Target, a SpoVT-AbrB domain-containing protein from Oceanobacillus: MIFLKKVRASDKSGIINLPKKERTKFGFEPGTLLEIHLKGKEIWIYHSGLDDKKNQRYVSTKGSITIPAEFRRLLGITEPTPLSLYVDIEKEAFILKKD

Starting antibody Fv: VH: QVQLVQSGAEVKKPGSSVKVSCKASGYRLILANLHWVRQAPGQGLEWIGYISPVFNTTEYNQKFKDKATITADESTNTAYMELSSLRSEDTAVYYCARLTVRFNYWGQGTLVTVSS VL: DIQMTQSPSTLSASVGDRVTITCSASSSVEYDHWYQQKPGKAPKLLIYTYNKLASGVPARFSGSGSGTEFTLTISSLQPDDFATYYCHQKEYPPWTFGQGTKVEVK

A model of the two together, with the target as the first chain:
């Protein structure tokens, strides 16, 4: 798990920008379906399977994704909440943690 | 089961066009980007581009942007690639594929032969 | 474009041989990937993220490397392993493949 940067989710939509270098490395081009998984206090973001599941989100045309409102509520994440963004190279995942 | 089934082989004259189909089964096209790759006889693989069906957008290898047009039809769960202004060097097997870093599903390939 | 250059282009080998194929990138990439292809078939993912075996790939296959130099190794060649092998990068568009290495019966 490697620290990348501090981020904040957008207040209304919960949008997080994925850094281009790392999302390109993982093949997270626009239109890619990602699974978003709450694991303890961590939000994991990785390639989805081809099954429809409730916590899947597309990478936007601008390289961003939306964090599910349920996960934001469960962790108390609002716009001023500082988050730390990590990557796991082996698992090809982004990870969000509250500071 | 995820399957990608392509249309049959084509023989075309120079200057004409061809449209290769790629029908997905076992998943909905909207769930994943679809790539096209070609392989000329006795040659290696070349990436052509992909379509993002959810956004109806495409990205092309610059080499092919004036040659190939990639589309998708969600109602039939089928993607297409049209090749225009065919020349003999366009003779190749053309593959559609769902490609992530870890997960690969390839169509069986479509031979397009361009001869006079 | 990042050019991926394989060596050798053709390799003659016998069952049981240790086979090594190299791949050079024209500029640095973090990972390469390896495909196996048999005549008349679509390519099959063999190694991803330079050293990870795809599902169902036998342990005799291994990958290594970093930066501009990557290697595919088959520790003890089996009859099923006579095929063409391609390295591939997907970090910098356009995505590019090596020109291929044909492993054929000696």

The site runs from a helical patch at target Lys21 to Phe26, through the Gly27 to Pro30 loop, into a strand at Gly31 to Leu33. It also includes target His47, the loop around Leu50, Tyr58 to Thr61, Ile89 and Glu92. Antibody residues are labelled VH or VL and numbered sequentially along each chain.

Nothing here is measured in a lab: structures and outcomes alike are computed predictions. Each mutant is built on, and compared with, the current lead, initially the starting design.

## Mutant 1: VH Phe103 to Ile

VH Phe103, in CDR-H3, has no steady target contact. Changing it to Ile is predicted to be harmless, and the mutation is not kept. Ile makes no steady contact either. Elsewhere, gains such as a salt bridge from VH Arg102 to target Glu92 may offset lost hydrogen bonds to target Glu29 and Pro30.

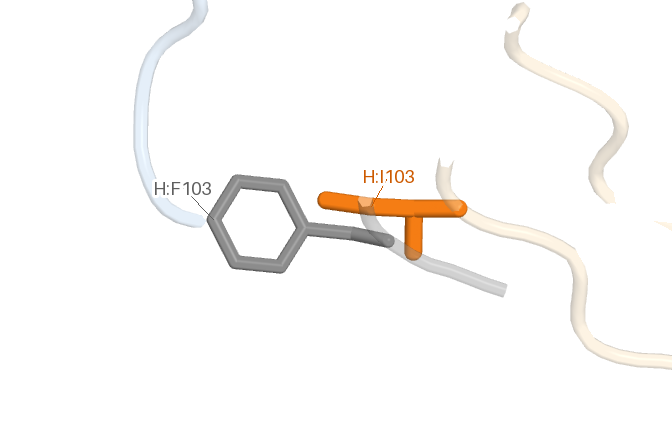
VH Phe103 to Ile, with the old side chain gray and the new one orange; target residues, blue in close-ups, are too distant to appear here. These views use one predicted model apiece and draw its polar contacts as dashes; the text counts only contacts that most of the models share.

## Mutant 2: VH Leu31 to Lys, Asn33 to Pro and Asn104 to Gln

In CDR-H1, VH Leu31 rests against target Leu33 and Leu50, while VH Asn33 hydrogen-bonds to target Glu29 and the Pro30 backbone and touches Gly31. VH Asn104 has no steady contact. Mutated to Lys, Pro and Gln respectively, they come out ahead in the prediction, giving a new lead.

VH Lys31 still packs on target Leu33, and adds a backbone-to-backbone hydrogen bond with it, a hydrogen bond to the Leu50 backbone and a salt bridge with Asp52. VH Pro33 lies against target Gly31 and Thr32, VH Gln104 makes no steady contact, and VL Lys90 now pairs with target Glu29. The new bonds plausibly outweigh those lost, but no single mutation can take the credit.

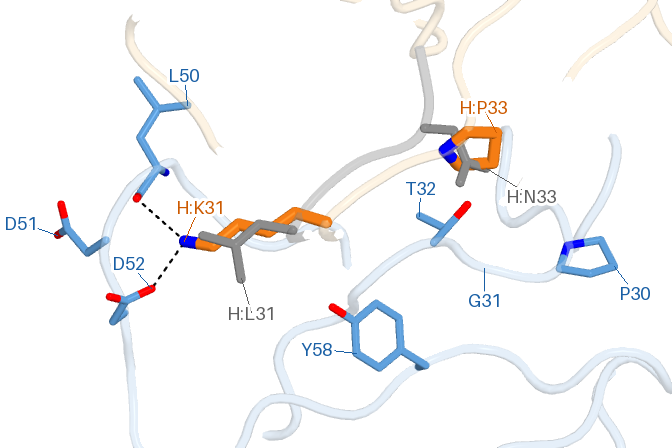
VH Leu31 to Lys and Asn33 to Pro, beside target Pro30 to Thr32, Leu50 to Asp52 and Tyr58.

## Mutant 3: VH Pro33 to Arg

VH Pro33, which covers target Gly31 and Thr32, becomes Arg. The mutant ranks far worse and is dropped. Arg forms a salt bridge with target Glu29 and a hydrogen bond to the Pro30 backbone, but VH Ser52 loses its own bond to that backbone. A long, flexible side chain may disturb a fit that the compact ring supports.

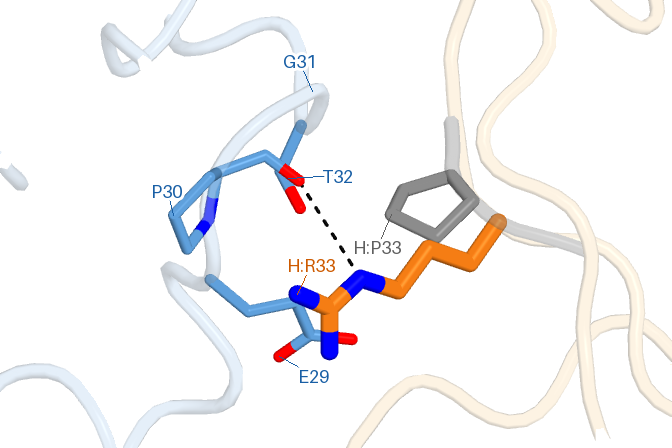
VH Pro33 to Arg, with target Glu29 to Thr32.

## Mutant 4: VL Tyr48 to Trp

The framework residue VL Tyr48 only grazes target Glu92. With Trp there, the prediction stays level and the lead is unchanged. The larger ring packs against target Glu92, apparently to little benefit.

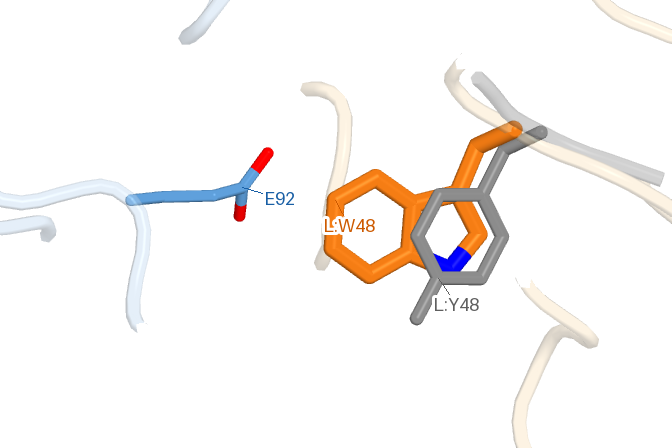
VL Tyr48 to Trp, near target Glu92.

## Mutant 5: VH Ser52 to Val

VH Ser52, in CDR-H2, hydrogen-bonds to the backbone of target Pro30. Mutation to Val is predicted to be helpful and is carried forward. Val gives up that bond and packs on target Gly31, while VH Pro33 shifts its contact to target Glu29. Glycine leaves the backbone exposed, and a short branched side chain probably covers it better than Ser.

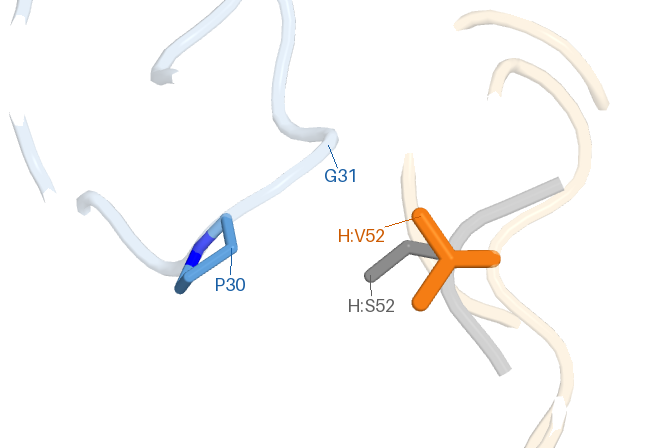
VH Ser52 to Val, with target Pro30 and Gly31.

## Mutant 6: VH Phe103 to Tyr

In the current lead, VH Phe103 leans on target His47. The Tyr mutant comes out behind in the prediction and is set aside. Tyr has no steady contact, and neighbouring VH Arg102 loses its salt bridge with target Glu92. The added hydroxyl may be hard to accommodate here.

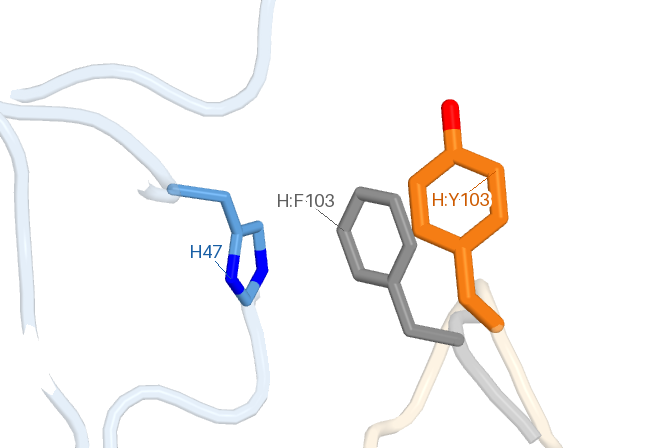
VH Phe103 to Tyr, near target His47.

## Mutant 7: VL Tyr48 to Glu

VL Tyr48, now hydrogen-bonded to target Glu92, is changed to Glu. This ranks worse and is not kept. The new residue has no steady contact, and VL Glu30 loses its salt bridge with target Lys21, although VL Lys52 gains one with Glu92. Losing the ring, placing like charges together, or both could be responsible.

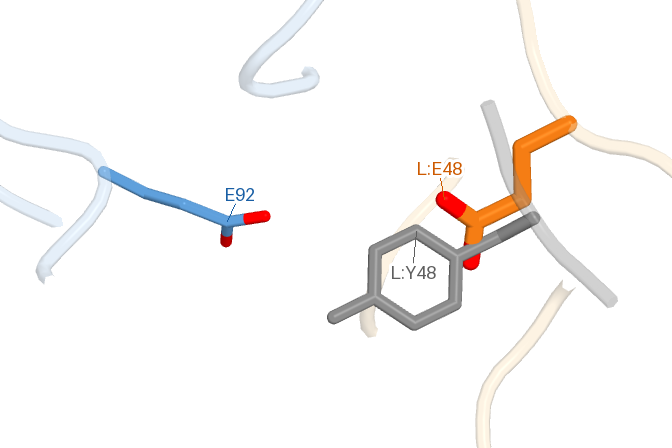
VL Tyr48 to Glu, near target Glu92.

## Mutant 8: VH Tyr27 to Phe

VH Tyr27, in CDR-H1, just brushes target Leu50. Removing its hydroxyl to give Phe is predicted to be harmful, so Tyr stays. Phe touches Leu50 just as lightly, while VH Val101 loses its packing on target Phe26. The local contacts do not explain the result.

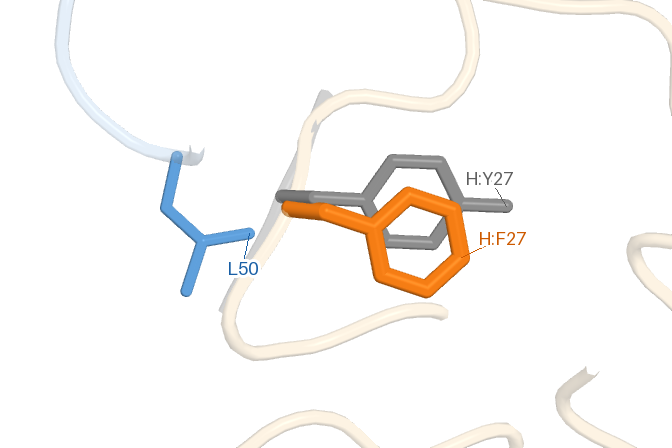
VH Tyr27 to Phe, near target Leu50.

## Mutant 9: VH Thr57 to Glu, VH Phe103 to Leu and VL Lys52 to Arg

VH Thr57 has no steady contact, VH Phe103 sits against target His47, and VL Lys52 skims target Ile89. Together their mutations to Glu, Leu and Arg rank about the same as the lead, and none is kept. Glu grazes target Thr61, Leu preserves the His47 packing, and Arg hydrogen-bonds to the Ile89 backbone. The individual effects may be small or may cancel.

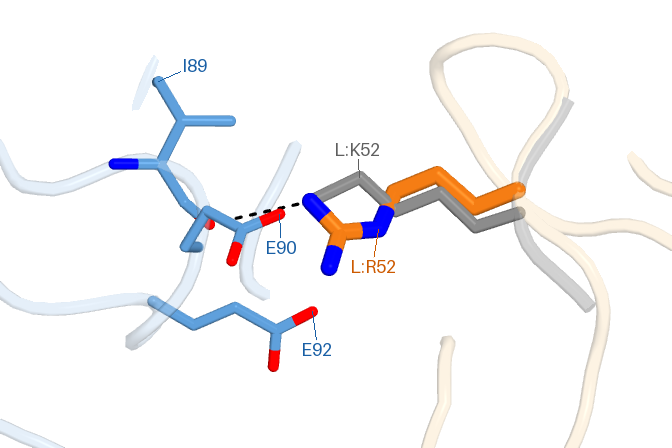
VL Lys52 to Arg, with target Ile89, Glu90 and Glu92.

## Mutant 10: VL Tyr48 to Phe

VL Tyr48 becomes Phe, removing the hydroxyl that bonds to target Glu92. The change is predicted to be harmless, and the lead stands. Phe makes only glancing contact with Glu92, while VH Arg28 gains a salt bridge with target Asp52. The hydrogen bond seems dispensable when a ring remains.

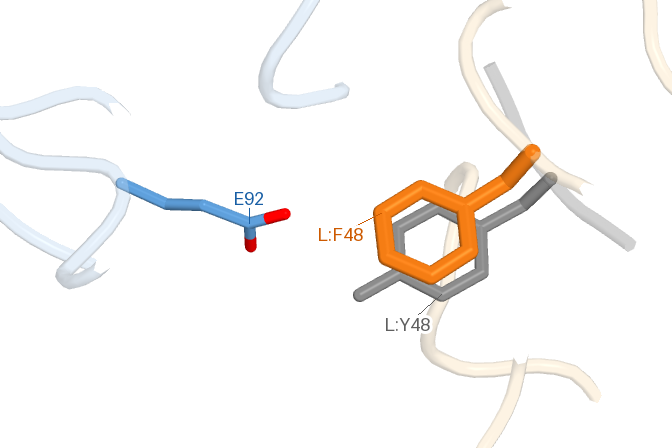
VL Tyr48 to Phe, near target Glu92.

## Mutant 11: VH Pro33 to Ser

VH Pro33, now resting on target Glu29, is mutated to Ser. The mutant comes out far behind in the prediction and is discarded. No reliable bound arrangement emerges, so its contacts cannot be read. Since small Ser and large Arg both fare badly, proline's rigidity or ring shape probably matters more than size alone.

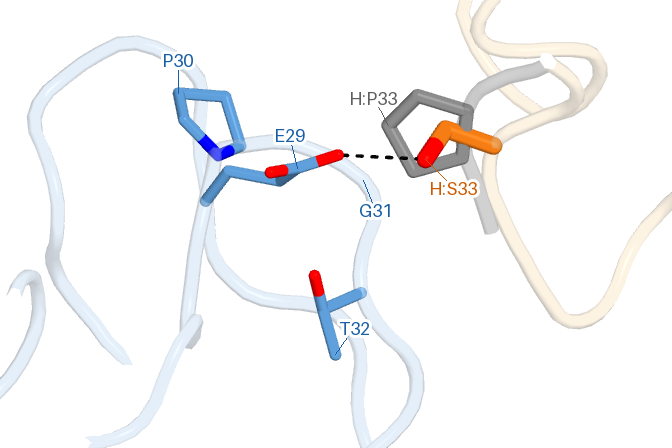
VH Pro33 to Ser, with target Glu29 to Thr32.

## Mutant 12: VH Phe103 to Ile

VH Phe103, packed against target His47, is again changed to Ile. This time the mutant ranks better and becomes the current lead. Ile keeps the His47 contact, and VH Thr100 gains one with target Gly27. A smaller branched side chain may let CDR-H3 settle closer. The same mutation was neutral in the starting design, where this position had no steady contact, so its value appears to depend on earlier mutations.

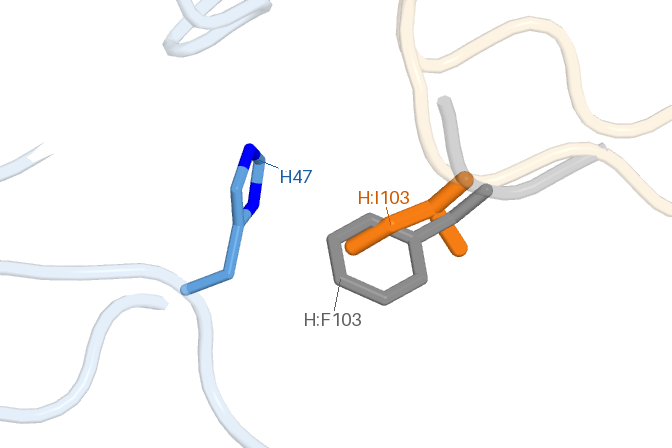
VH Phe103 to Ile, beside target His47.

## Mutant 13: VH Val52 to Thr

VH Val52 covers target Gly31. Replacing it with Thr leaves the prediction about level, and Val is retained. Thr has nearly the same shape and makes the same contact, suggesting that branching counts for more here than being strictly nonpolar.

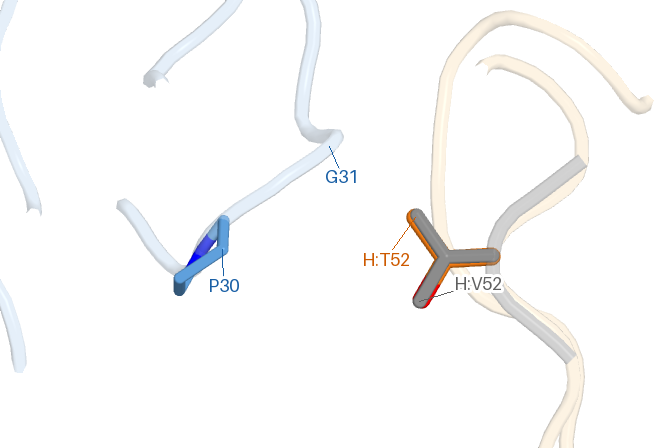
VH Val52 to Thr, with target Pro30 and Gly31.

## Mutant 14: VH Tyr105 to Ser, VL Tyr31 to Asn and VL Lys52 to Ser

VL Tyr31 lies against target Lys25, while VH Tyr105 and VL Lys52 lightly touch target Leu50 and Ile89 respectively. Changing VL Tyr31 to Asn and the other two to Ser is predicted to be very harmful, and the set is dropped. Neither Ser has a steady contact, and Asn only grazes target Thr24. Packing on target Gly27, Gly31 and Leu50 is lost elsewhere. Shortening these side chains probably loosens the interface, though the blame cannot be divided.

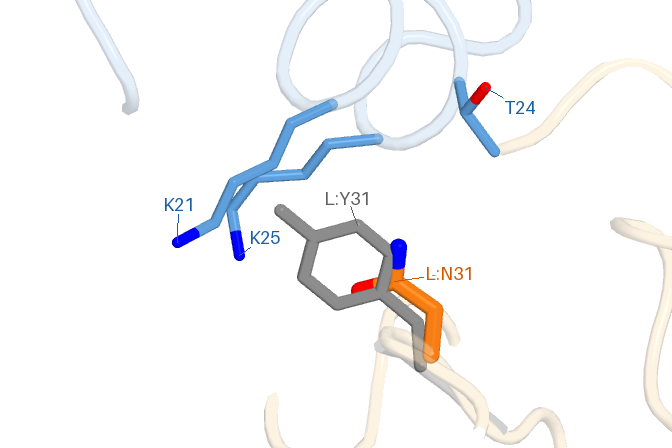
VL Tyr31 to Asn, with target Lys21, Thr24 and Lys25.

## Mutant 15: VH Arg102 to Leu, VL Lys90 to Glu and VL Tyr92 to Asp

VH Arg102 forms a salt bridge with target Glu92, and VL Lys90 forms one with target Glu29; VL Tyr92 has no steady contact. With Leu, Glu and Asp in their places, the mutant ranks far worse and is not kept. The model cannot place it on the target with confidence. Removing both positive partners and adding acids near target Glu29 is a likely cause, but no mutation is tested alone.

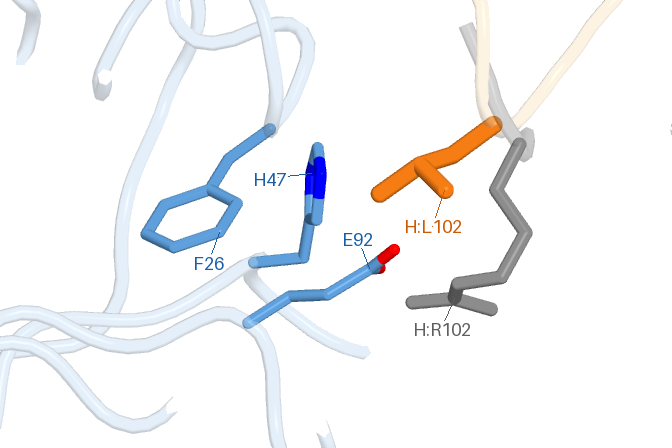
VH Arg102 to Leu, with target Phe26, His47 and Glu92.

## Mutant 16: VL Tyr48 to Arg

VL Tyr48, in faint contact with target Glu92, becomes Arg. It comes out far behind in the prediction, so Tyr remains. Arg does form a salt bridge with Glu92, but VH Lys31, Thr100 and Ile103 lose contacts with target Gly49, Gly27 and His47 respectively. With either charge disfavored and Phe and Trp tolerated, this position seems to need an uncharged ring, perhaps to support CDR-H3.

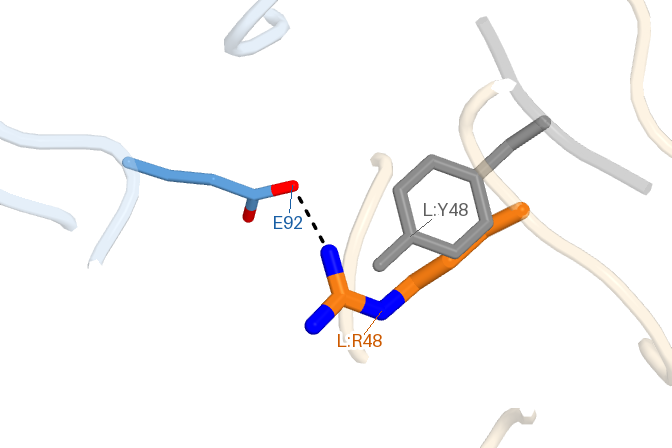
VL Tyr48 to Arg, near target Glu92.

## Mutant 17: VL Tyr31 to Val

VL Tyr31, which packs against target Lys25 from CDR-L1, is changed to Val alone. The mutation is predicted to be harmful and is left out. Val touches target Thr24 instead, VL Glu30 pairs with Lys25, and VH contacts with target Gly27, Glu29 and Gly49 disappear. A broad ring probably suits the lysine's long hydrocarbon stem better, consistent with the Asn-containing mutant.

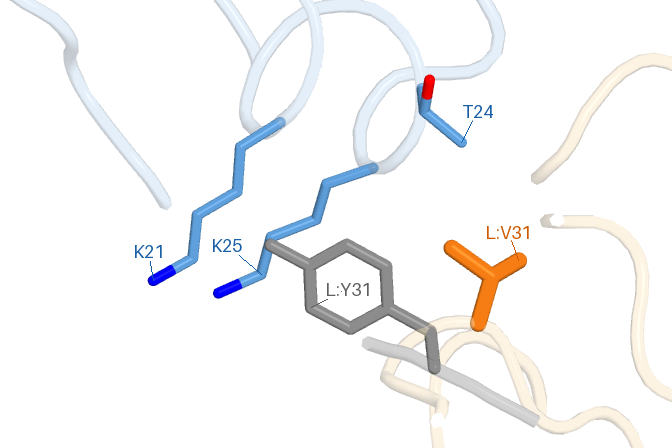
VL Tyr31 to Val, with target Lys21, Thr24 and Lys25.

## The final design and what the target favors

The best design overall is mutant 12: VH: QVQLVQSGAEVKKPGSSVKVSCKASGYRLIKAPLHWVRQAPGQGLEWIGYIVPVFNTTEYNQKFKDKATITADESTNTAYMELSSLRSEDTAVYYCARLTVRIQYWGQGTLVTVSS VL: DIQMTQSPSTLSASVGDRVTITCSASSSVEYDHWYQQKPGKAPKLLIYTYNKLASGVPARFSGSGSGTEFTLTISSLQPDDFATYYCHQKEYPPWTFGQGTKVEVK

It carries VH Lys31, Pro33, Val52, Ile103 and Gln104, with VL unchanged. It ranks far better than the start, and its interface is predicted with confidence.

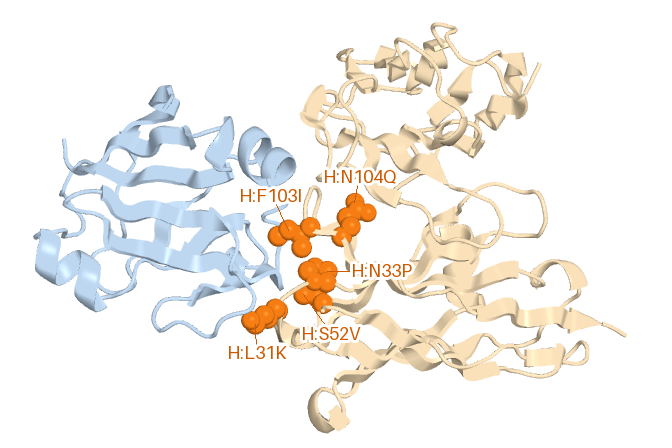
The final complex, target pale blue and binder pale orange, with side chains that differ from the start as orange spheres.

The predictions favor close, compact packing on target Glu29 to Gly31: Pro at VH 33, and branched Val or Thr at VH 52. Beside these, VH Val54 and Phe55 cover target Gly31 and the Tyr58 to Thr61 strand, and VH Ile30 and Lys31 make backbone hydrogen bonds to target Tyr58 and Leu33. Of these neighbours only position 31 is varied, and never alone.

In CDR-H3, the predictions favor Ile at VH 103 against target His47, with VH Thr100 and Val101 over target Gly27 and Phe26. They also support keeping Tyr at VH 27 and VL 31, and an aromatic ring at VL 48. The modelled salt bridges join VH Arg102 to target Glu92, VL Lys90 to target Glu29 and VL Glu30 to target Lys21, though their separate worth is untested.

The predictions argue against Arg or Ser at VH 33, Tyr at VH 103, either charge at VL 48, a small residue at VL 31, and losing both positive partners of the target's glutamates. A new salt bridge is no guarantee of a better prediction when the contacts around it are lost.